Side-chain swaps in a minibinder against a lipoyl-binding domain

The target is a lipoyl-binding domain-containing protein from an Actinomycetota bacterium.

Target sequence, possibly a single domain of the protein: MAIEIRLPALGQTADEMEILSWIKQIGDRVSVAEALLVVETDKAQVEVESPDEGILIKIVAEPGQVLKTGDLVAYLGAEGETV

Starting binder sequence: SRPTLKEVIQEQRDLKPEFYKIAKENGGSEKEARRYYIIQFSYAIALYAANGDKKKVAKQFRQNYSLVRKKLNPALQKILDDQLKSIEEEARLQ

Predicted structure:
Amino acid sequence: MAIEIRLPALGQTADEMEILSWIKQIGDRVSVAEALLVVETDKAQVEVESPDEGILIKIVAEPGQVLKTGDLVAYLGAEGETV
Amino acid sequence: SRPTLKEVIQEQRDLKPEFYKIAKENGGSEKEARRYYIIQFSYAIALYAANGDKKKVAKQFRQNYSLVRKKLNPALQKILDDQLKSIEEEARLQ
């Protein structure tokens, strides 16, 4: 069953974040706490770490998108699983 | 030796004003400058993440650039088209 990866709270008041780059690609296995992507907040460029383990099966958020805390960015799942 | 992810991110932060300057000198709007900066940032991350696999770098650059190419003026398109060509040639020679 696929796990939703959502943008975490990365600071106090900055709700908007812009996707700069994915570090992991579709098909990559990820561990808990492994860096998935880099976002830009009003304060800094920040790594977003995975809260779970699995294979990155789908990327929803693209570089250049502006998103908020709680927005869906990707799915983790089993090898070959689709969403 | 190999830079850490944090060092790569810091270098791109330091280069941000230069990327904006290049884009604006080529007629880019503020939004176009940001798109150009994000492409260059993602290229640096691809170099880090690919760990020497130049074909992987080329694929990621082409993918990221294709998302925004239509939203860039012709001068910036030419710069990035030329950059992509160079990256793909390096991948072919690997």

All structures and effects on binding are a prediction model's estimates, presumably reasonable ones, and none has been measured.

1. The first variant swaps S to Y at position 42, in helix 2 of the binder, where the serine rests against target S21. Predicted affinity falls sharply relative to the starting design, which remains the parent. The variant cannot be placed on the target with confidence, so its contacts are unknown. Helix 2 probably lies too close to the target strand here to admit an aromatic ring.

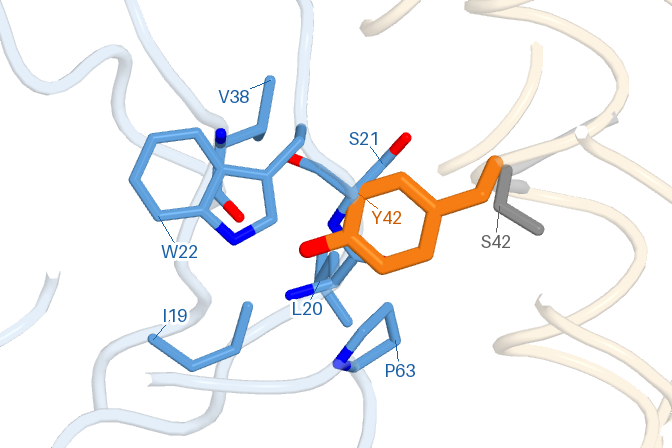
S to Y at position 42, laid onto the parent's pose near target L20, S21 and W22, with the old side chain in gray, the new one in orange and target residues in blue. The close-ups each come from a single predicted structure, whose polar contacts are dashed; the text follows the consensus of the predictions, so the two can differ.

2. In helix 1, binder R13 lies against target Q45 and hydrogen bonds to it. Swapping R to F at position 13 is predicted to improve binding greatly, and this variant becomes the parent. The phenylalanine still touches Q45, without the hydrogen bond. In this background, a nonpolar ring may cover the glutamine at a lower cost in displaced water than a charged group does.

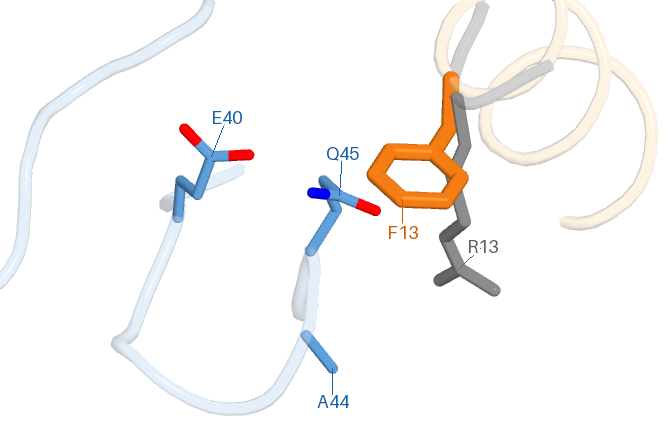
R to F at position 13, with target E40, A44 and Q45.

3. The swap of V to L at position 68 lengthens a helix 3 residue that has no consistent contact with the target. It is computed to be unfavorable and is not kept. The leucine only grazes target P63, which does little to explain the loss.

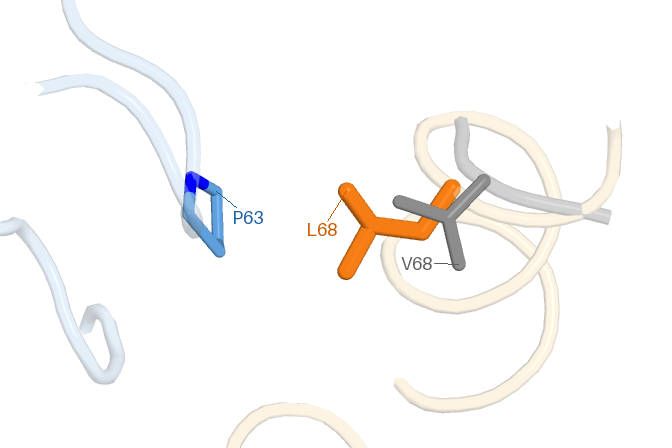
V to L at position 68, with target P63.

4. Binder L5, near the start of helix 1, sits against target I23 and E47. With L to A at position 5, the design ranks far worse than the parent, and no reliable binding pose emerges. A methyl group is probably too short to reach the nonpolar surface formed by I23 and the stem of E47, leaving this end of the helix unsupported.

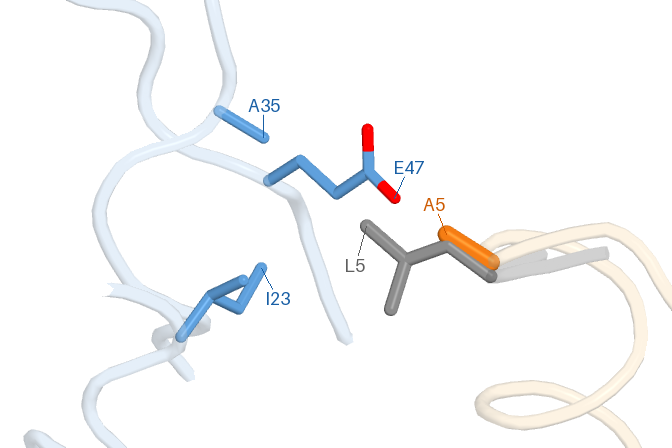
L to A at position 5, with target I23, A35 and E47.

5. This variant swaps F to H at position 13, where the parent's ring leans on target Q45. Predicted affinity falls, and the parent keeps its phenylalanine. The histidine both touches Q45 and hydrogen bonds to it. As with the starting arginine, that bond seems not to repay the cost of partly burying a polar side chain.

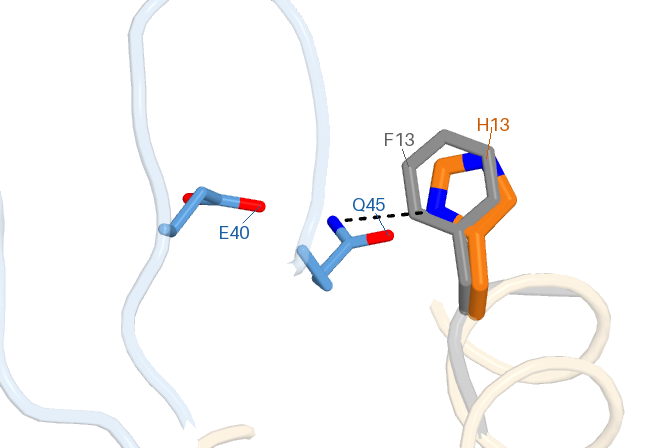
F to H at position 13, with target E40 and Q45.

6. Three swaps come together: L to I at position 5, F to W at position 41 and L to A at position 67. In the parent, L5 touches target I23 and E47, F41 in helix 2 covers target L20 and V38, and L67 in helix 3 meets target E62. The combination is predicted to impair binding severely and is dropped. The tryptophan keeps L20 and V38 and adds target Q45, but the isoleucine loses E47, the alanine falls short of E62, and binder Q60 no longer rests on target Q25. These losses may outweigh the gain, although no single swap can be blamed.

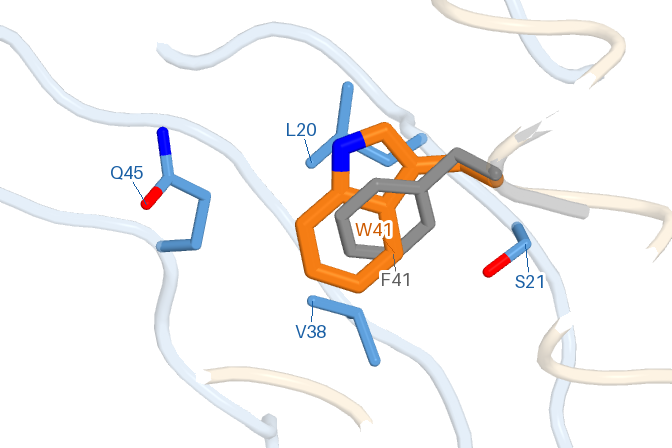
F to W at position 41, with target L20, S21, V38 and Q45.

7. Swapping L to Y at position 5 puts an aromatic ring where the leucine meets target I23 and E47. The change is computed to be strongly unfavorable, so the leucine stays. The binder's placement becomes uncertain. Since alanine also fares badly, the site appears to select for a side chain of about leucine's size and shape.

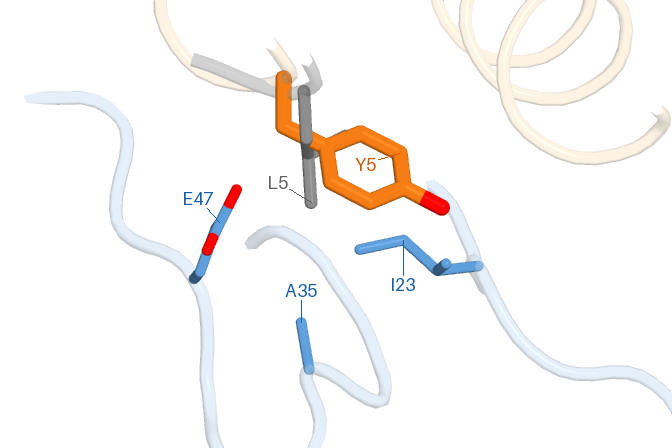
L to Y at position 5, with target I23, A35 and E47.

8. In the current parent, Q60 of helix 3 lies along target loop residue Q25 and hydrogen bonds to it. The variant with Q to T at position 60 ranks far worse and is set aside. The threonine merely brushes Q25. Although polar, it is probably too short to span the gap, and its branched side chain is less suited to a helix.

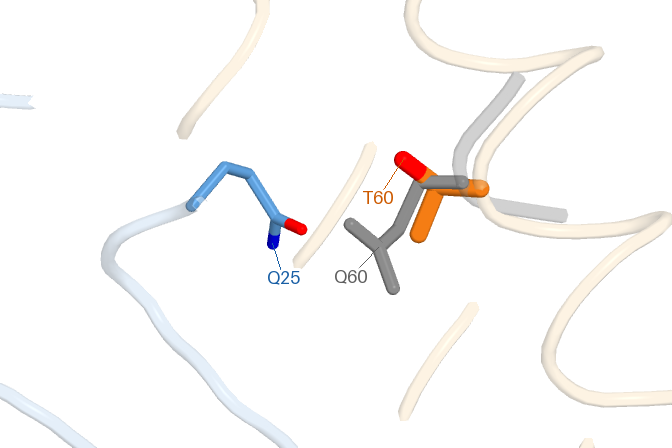
Q to T at position 60, with target Q25.

9. The next swap, Q to Y at position 60, replaces the same hydrogen-bonding partner of target Q25. Predicted affinity falls steeply, and the parent is unchanged. The tyrosine reaches Q25 but forms no hydrogen bond with it. Reach alone thus seems insufficient, and a flexible amide may fit this polar loop better than a rigid ring.

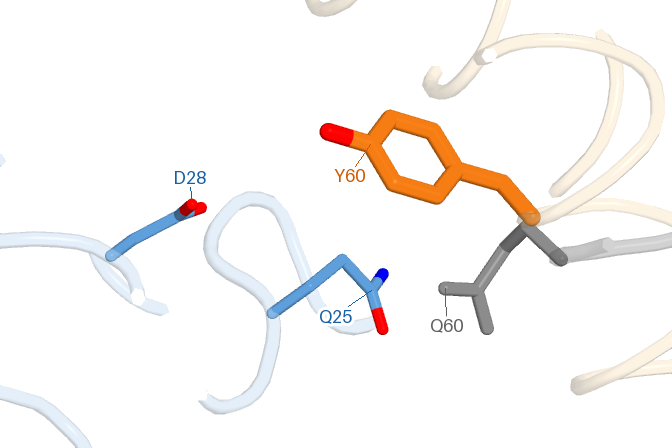
Q to Y at position 60, with target Q25 and D28.

10. This variant combines F to M at position 13, A to K at position 49 and L to Q at position 67. The parent's F13 touches target Q45, its A49 in helix 2 just skims target I23, and its L67 rests on target E62. Together the swaps are computed to be highly unfavorable, and none is kept. The modelled complex is too uncertain to assign contacts. A lysine crowded against nonpolar I23 is one possible cause, but the three effects cannot be separated.

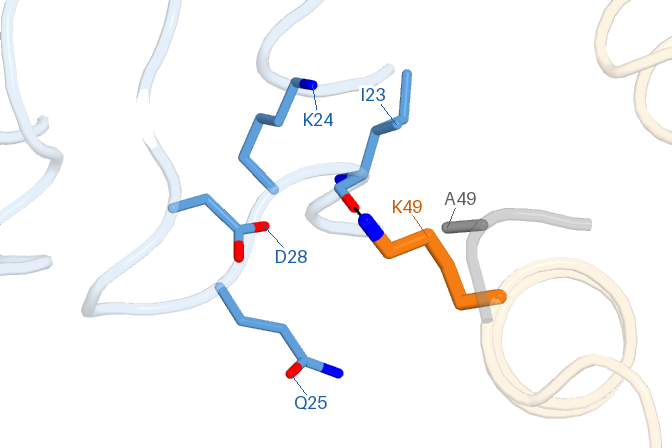
A to K at position 49, with target I23, K24, Q25 and D28.

11. A single swap, L to R at position 67, changes the binder residue lying against target E62. Predicted affinity rises, and the variant becomes the parent, now carrying F13 and R67. The arginine preserves the contact and adds a salt bridge to E62. Its long stem probably stands in for the leucine while its positive tip complements the acidic side chain.

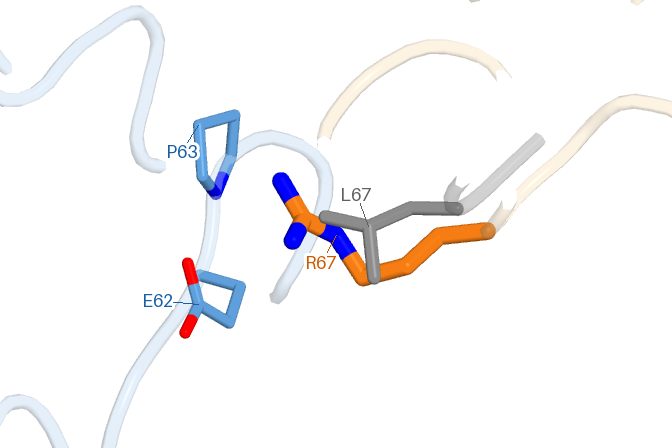
L to R at position 67, with target E62 and P63.

12. Binder I9, in helix 1, sits on target V38 and E47. Swapping I to L at position 9 is predicted to impair binding greatly, so the isoleucine is retained. The leucine touches the same residues, while binder Y37 gains a hydrogen bond to target Q45 and binder F41 also comes against Q45. These contacts do not explain the result, which may reflect a finer preference for isoleucine's shape.

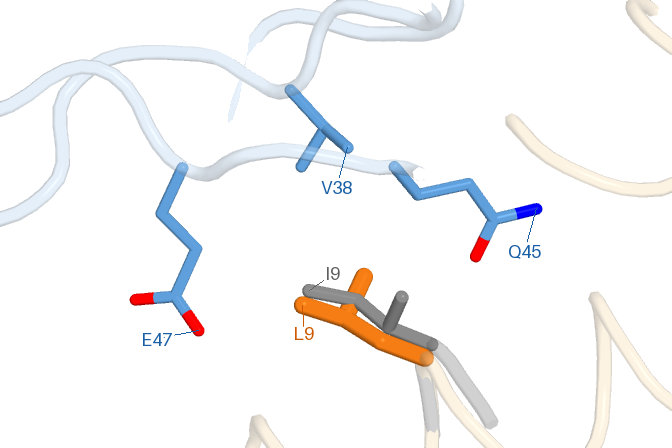
I to L at position 9, with target V38, Q45 and E47.

13. Here the swaps are Q to M at position 12, F to R at position 13 and R to A at position 35. Binder F13 rests on target Q45, whereas Q12 in helix 1 and R35 in helix 2 make no lasting contact with the target. The variant ranks better and becomes the parent, with all three swaps.

The restored R13 still lies against Q45 but, unlike in the starting design, hydrogen bonds to the backbone of target K43. Binder Y37 gains a hydrogen bond to Q45, and binder S42 trades its contact with target S21 for a hydrogen bond to the backbone of target L20. Neither M12 nor A35 engages the target steadily. Because arginine ranks well below phenylalanine in the earlier background, the surrounding swaps may alter how the helices settle and where the arginine points, but no single swap can be credited.

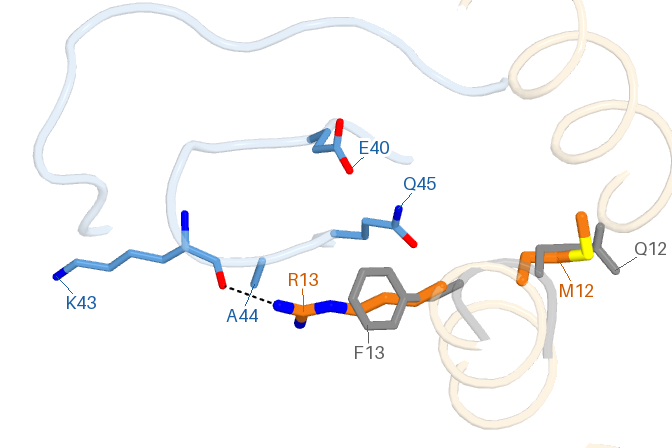
F to R at position 13 and Q to M at position 12, with target E40, K43, A44 and Q45.

14. This variant carries I to F at position 38, F to S at position 41 and K to Q at position 56. In helix 2 of the parent, I38 touches target E18, L20 and P63, and F41 covers target L20, S21, V38 and Q45. Binder K56, in helix 3, has no regular partner on the target. Predicted affinity falls a long way, and the parent stands. No dependable pose is found. Adding bulk at one central position while removing a ring from the next plausibly disrupts the fit around L20, though neither effect is isolated.

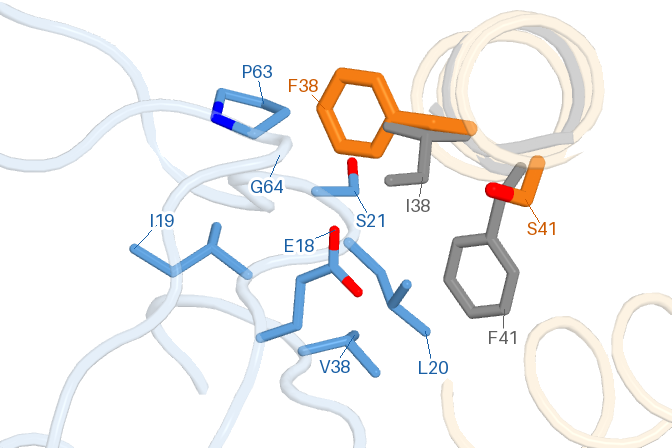
I to F at position 38 and F to S at position 41, laid onto the parent's pose near target E18, L20, S21, V38 and P63.

15. Binder R67 lies against target E62 and forms a salt bridge with it. The swap of R to H at position 67 is computed to be unfavorable, and the arginine stays. The histidine touches E62 without the salt bridge, and binder Q60 picks up a hydrogen bond to target Q25. Histidine is mostly neutral and, like leucine, ranks below arginine, which suggests that positive charge matters here.

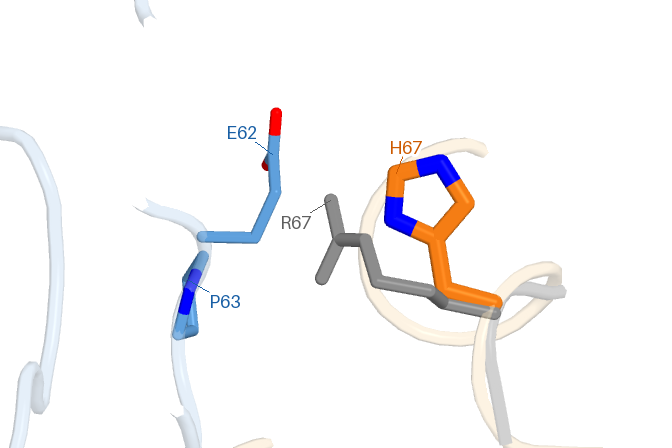
R to H at position 67, with target E62 and P63.

16. Three nonpolar binder residues change at once: I to L at position 9, I to M at position 38 and F to I at position 41. In the parent, I9 touches target V38, Q45 and E47, I38 touches target E18, L20 and P63, and F41 touches target L20, S21, V38 and Q45. The variant ranks far worse and is discarded.

The leucine loses E47, the methionine loses P63, and the new isoleucine makes only glancing contact with L20 and Q45. Binder K6 loses its salt bridge to E47, binder Y37 loses its hydrogen bond to Q45, and binder R13 shifts its hydrogen bond from the target K43 backbone to Q45. New contacts from binder I45 and R67, to target V38 and P63 respectively, apparently do not compensate. Shape seems to matter beyond nonpolar character, although the position 9 swap, costly alone in an earlier parent, could explain much of the loss.

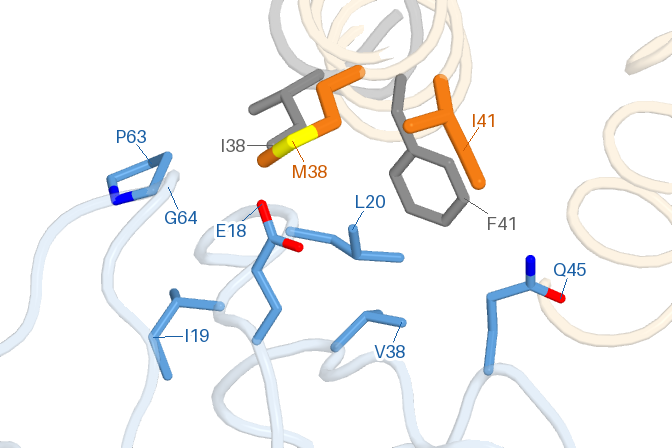
I to M at position 38 and F to I at position 41, with target E18, L20, V38, Q45 and P63.

17. The swaps K to N at position 16, R to L at position 34 and F to Y at position 41 are made together. Binder K16 in helix 1 forms a salt bridge with target E40, binder R34 in helix 2 pairs with target E18 and E40, and binder F41 covers the patch around target L20 and V38. The set is predicted to impair binding severely and is not adopted. The model settles on no trustworthy arrangement of the chains. Lost charge pairing and a hydroxyl forced into a largely nonpolar site are both plausible causes.

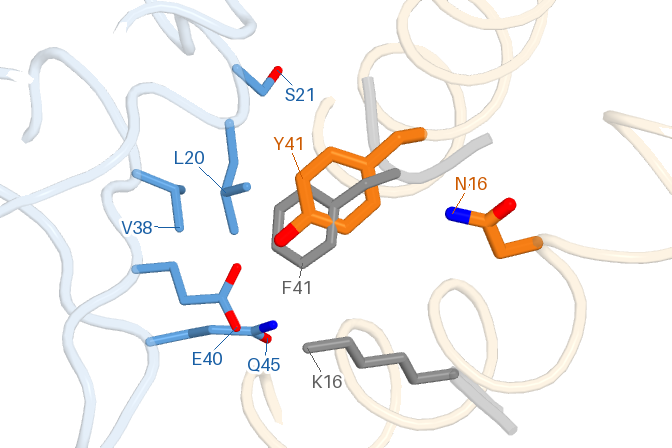
F to Y at position 41 and K to N at position 16, with target L20, S21, V38, E40 and Q45.

The best design overall is variant 13, which ranks far better than the start and has a confidently predicted interface. Its net swaps are Q to M at position 12, R to A at position 35 and L to R at position 67, with position 13 back at its original arginine.

Final binder sequence: SRPTLKEVIQEMRDLKPEFYKIAKENGGSEKEARAYYIIQFSYAIALYAANGDKKKVAKQFRQNYSRVRKKLNPALQKILDDQLKSIEEEARLQ

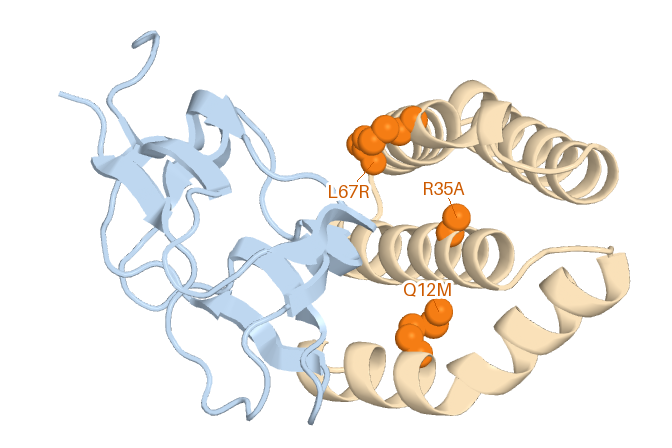
The whole final complex, with the target in pale blue, the binder in pale orange and the side chains that differ from the start as orange spheres.

Against this target, the predictions favor a closely fitted nonpolar face, in which binder L5, I9, I38, F41 and I45 cover the surface around target L20, I23 and V38. Single swaps support leucine at position 5, isoleucine at position 9 and a small residue such as serine at position 42. The case for I38 and F41 rests on combined swaps, and that for I45 on contacts alone.

Around this face, the predictions favor positive side chains opposite the target's glutamates: binder K6 at E47, K16 at E40, R34 at E18 and E40, and R67 at E62. Only the last is tested in isolation. Glutamine is preferred at position 60, beside target Q25, and binder Y37 offers a hydrogen bond to target Q45. Position 13 depends on context, with phenylalanine favored in the starting background and arginine serving in the best design alongside M12, A35 and R67.

The predictions disfavor alanine or tyrosine at position 5, a bulky ring at position 42, threonine or tyrosine at position 60, loss of the charge at position 67, and even the conservative swaps to leucine at positions 9 and 68. An added contact or hydrogen bond does not by itself ensure higher predicted affinity.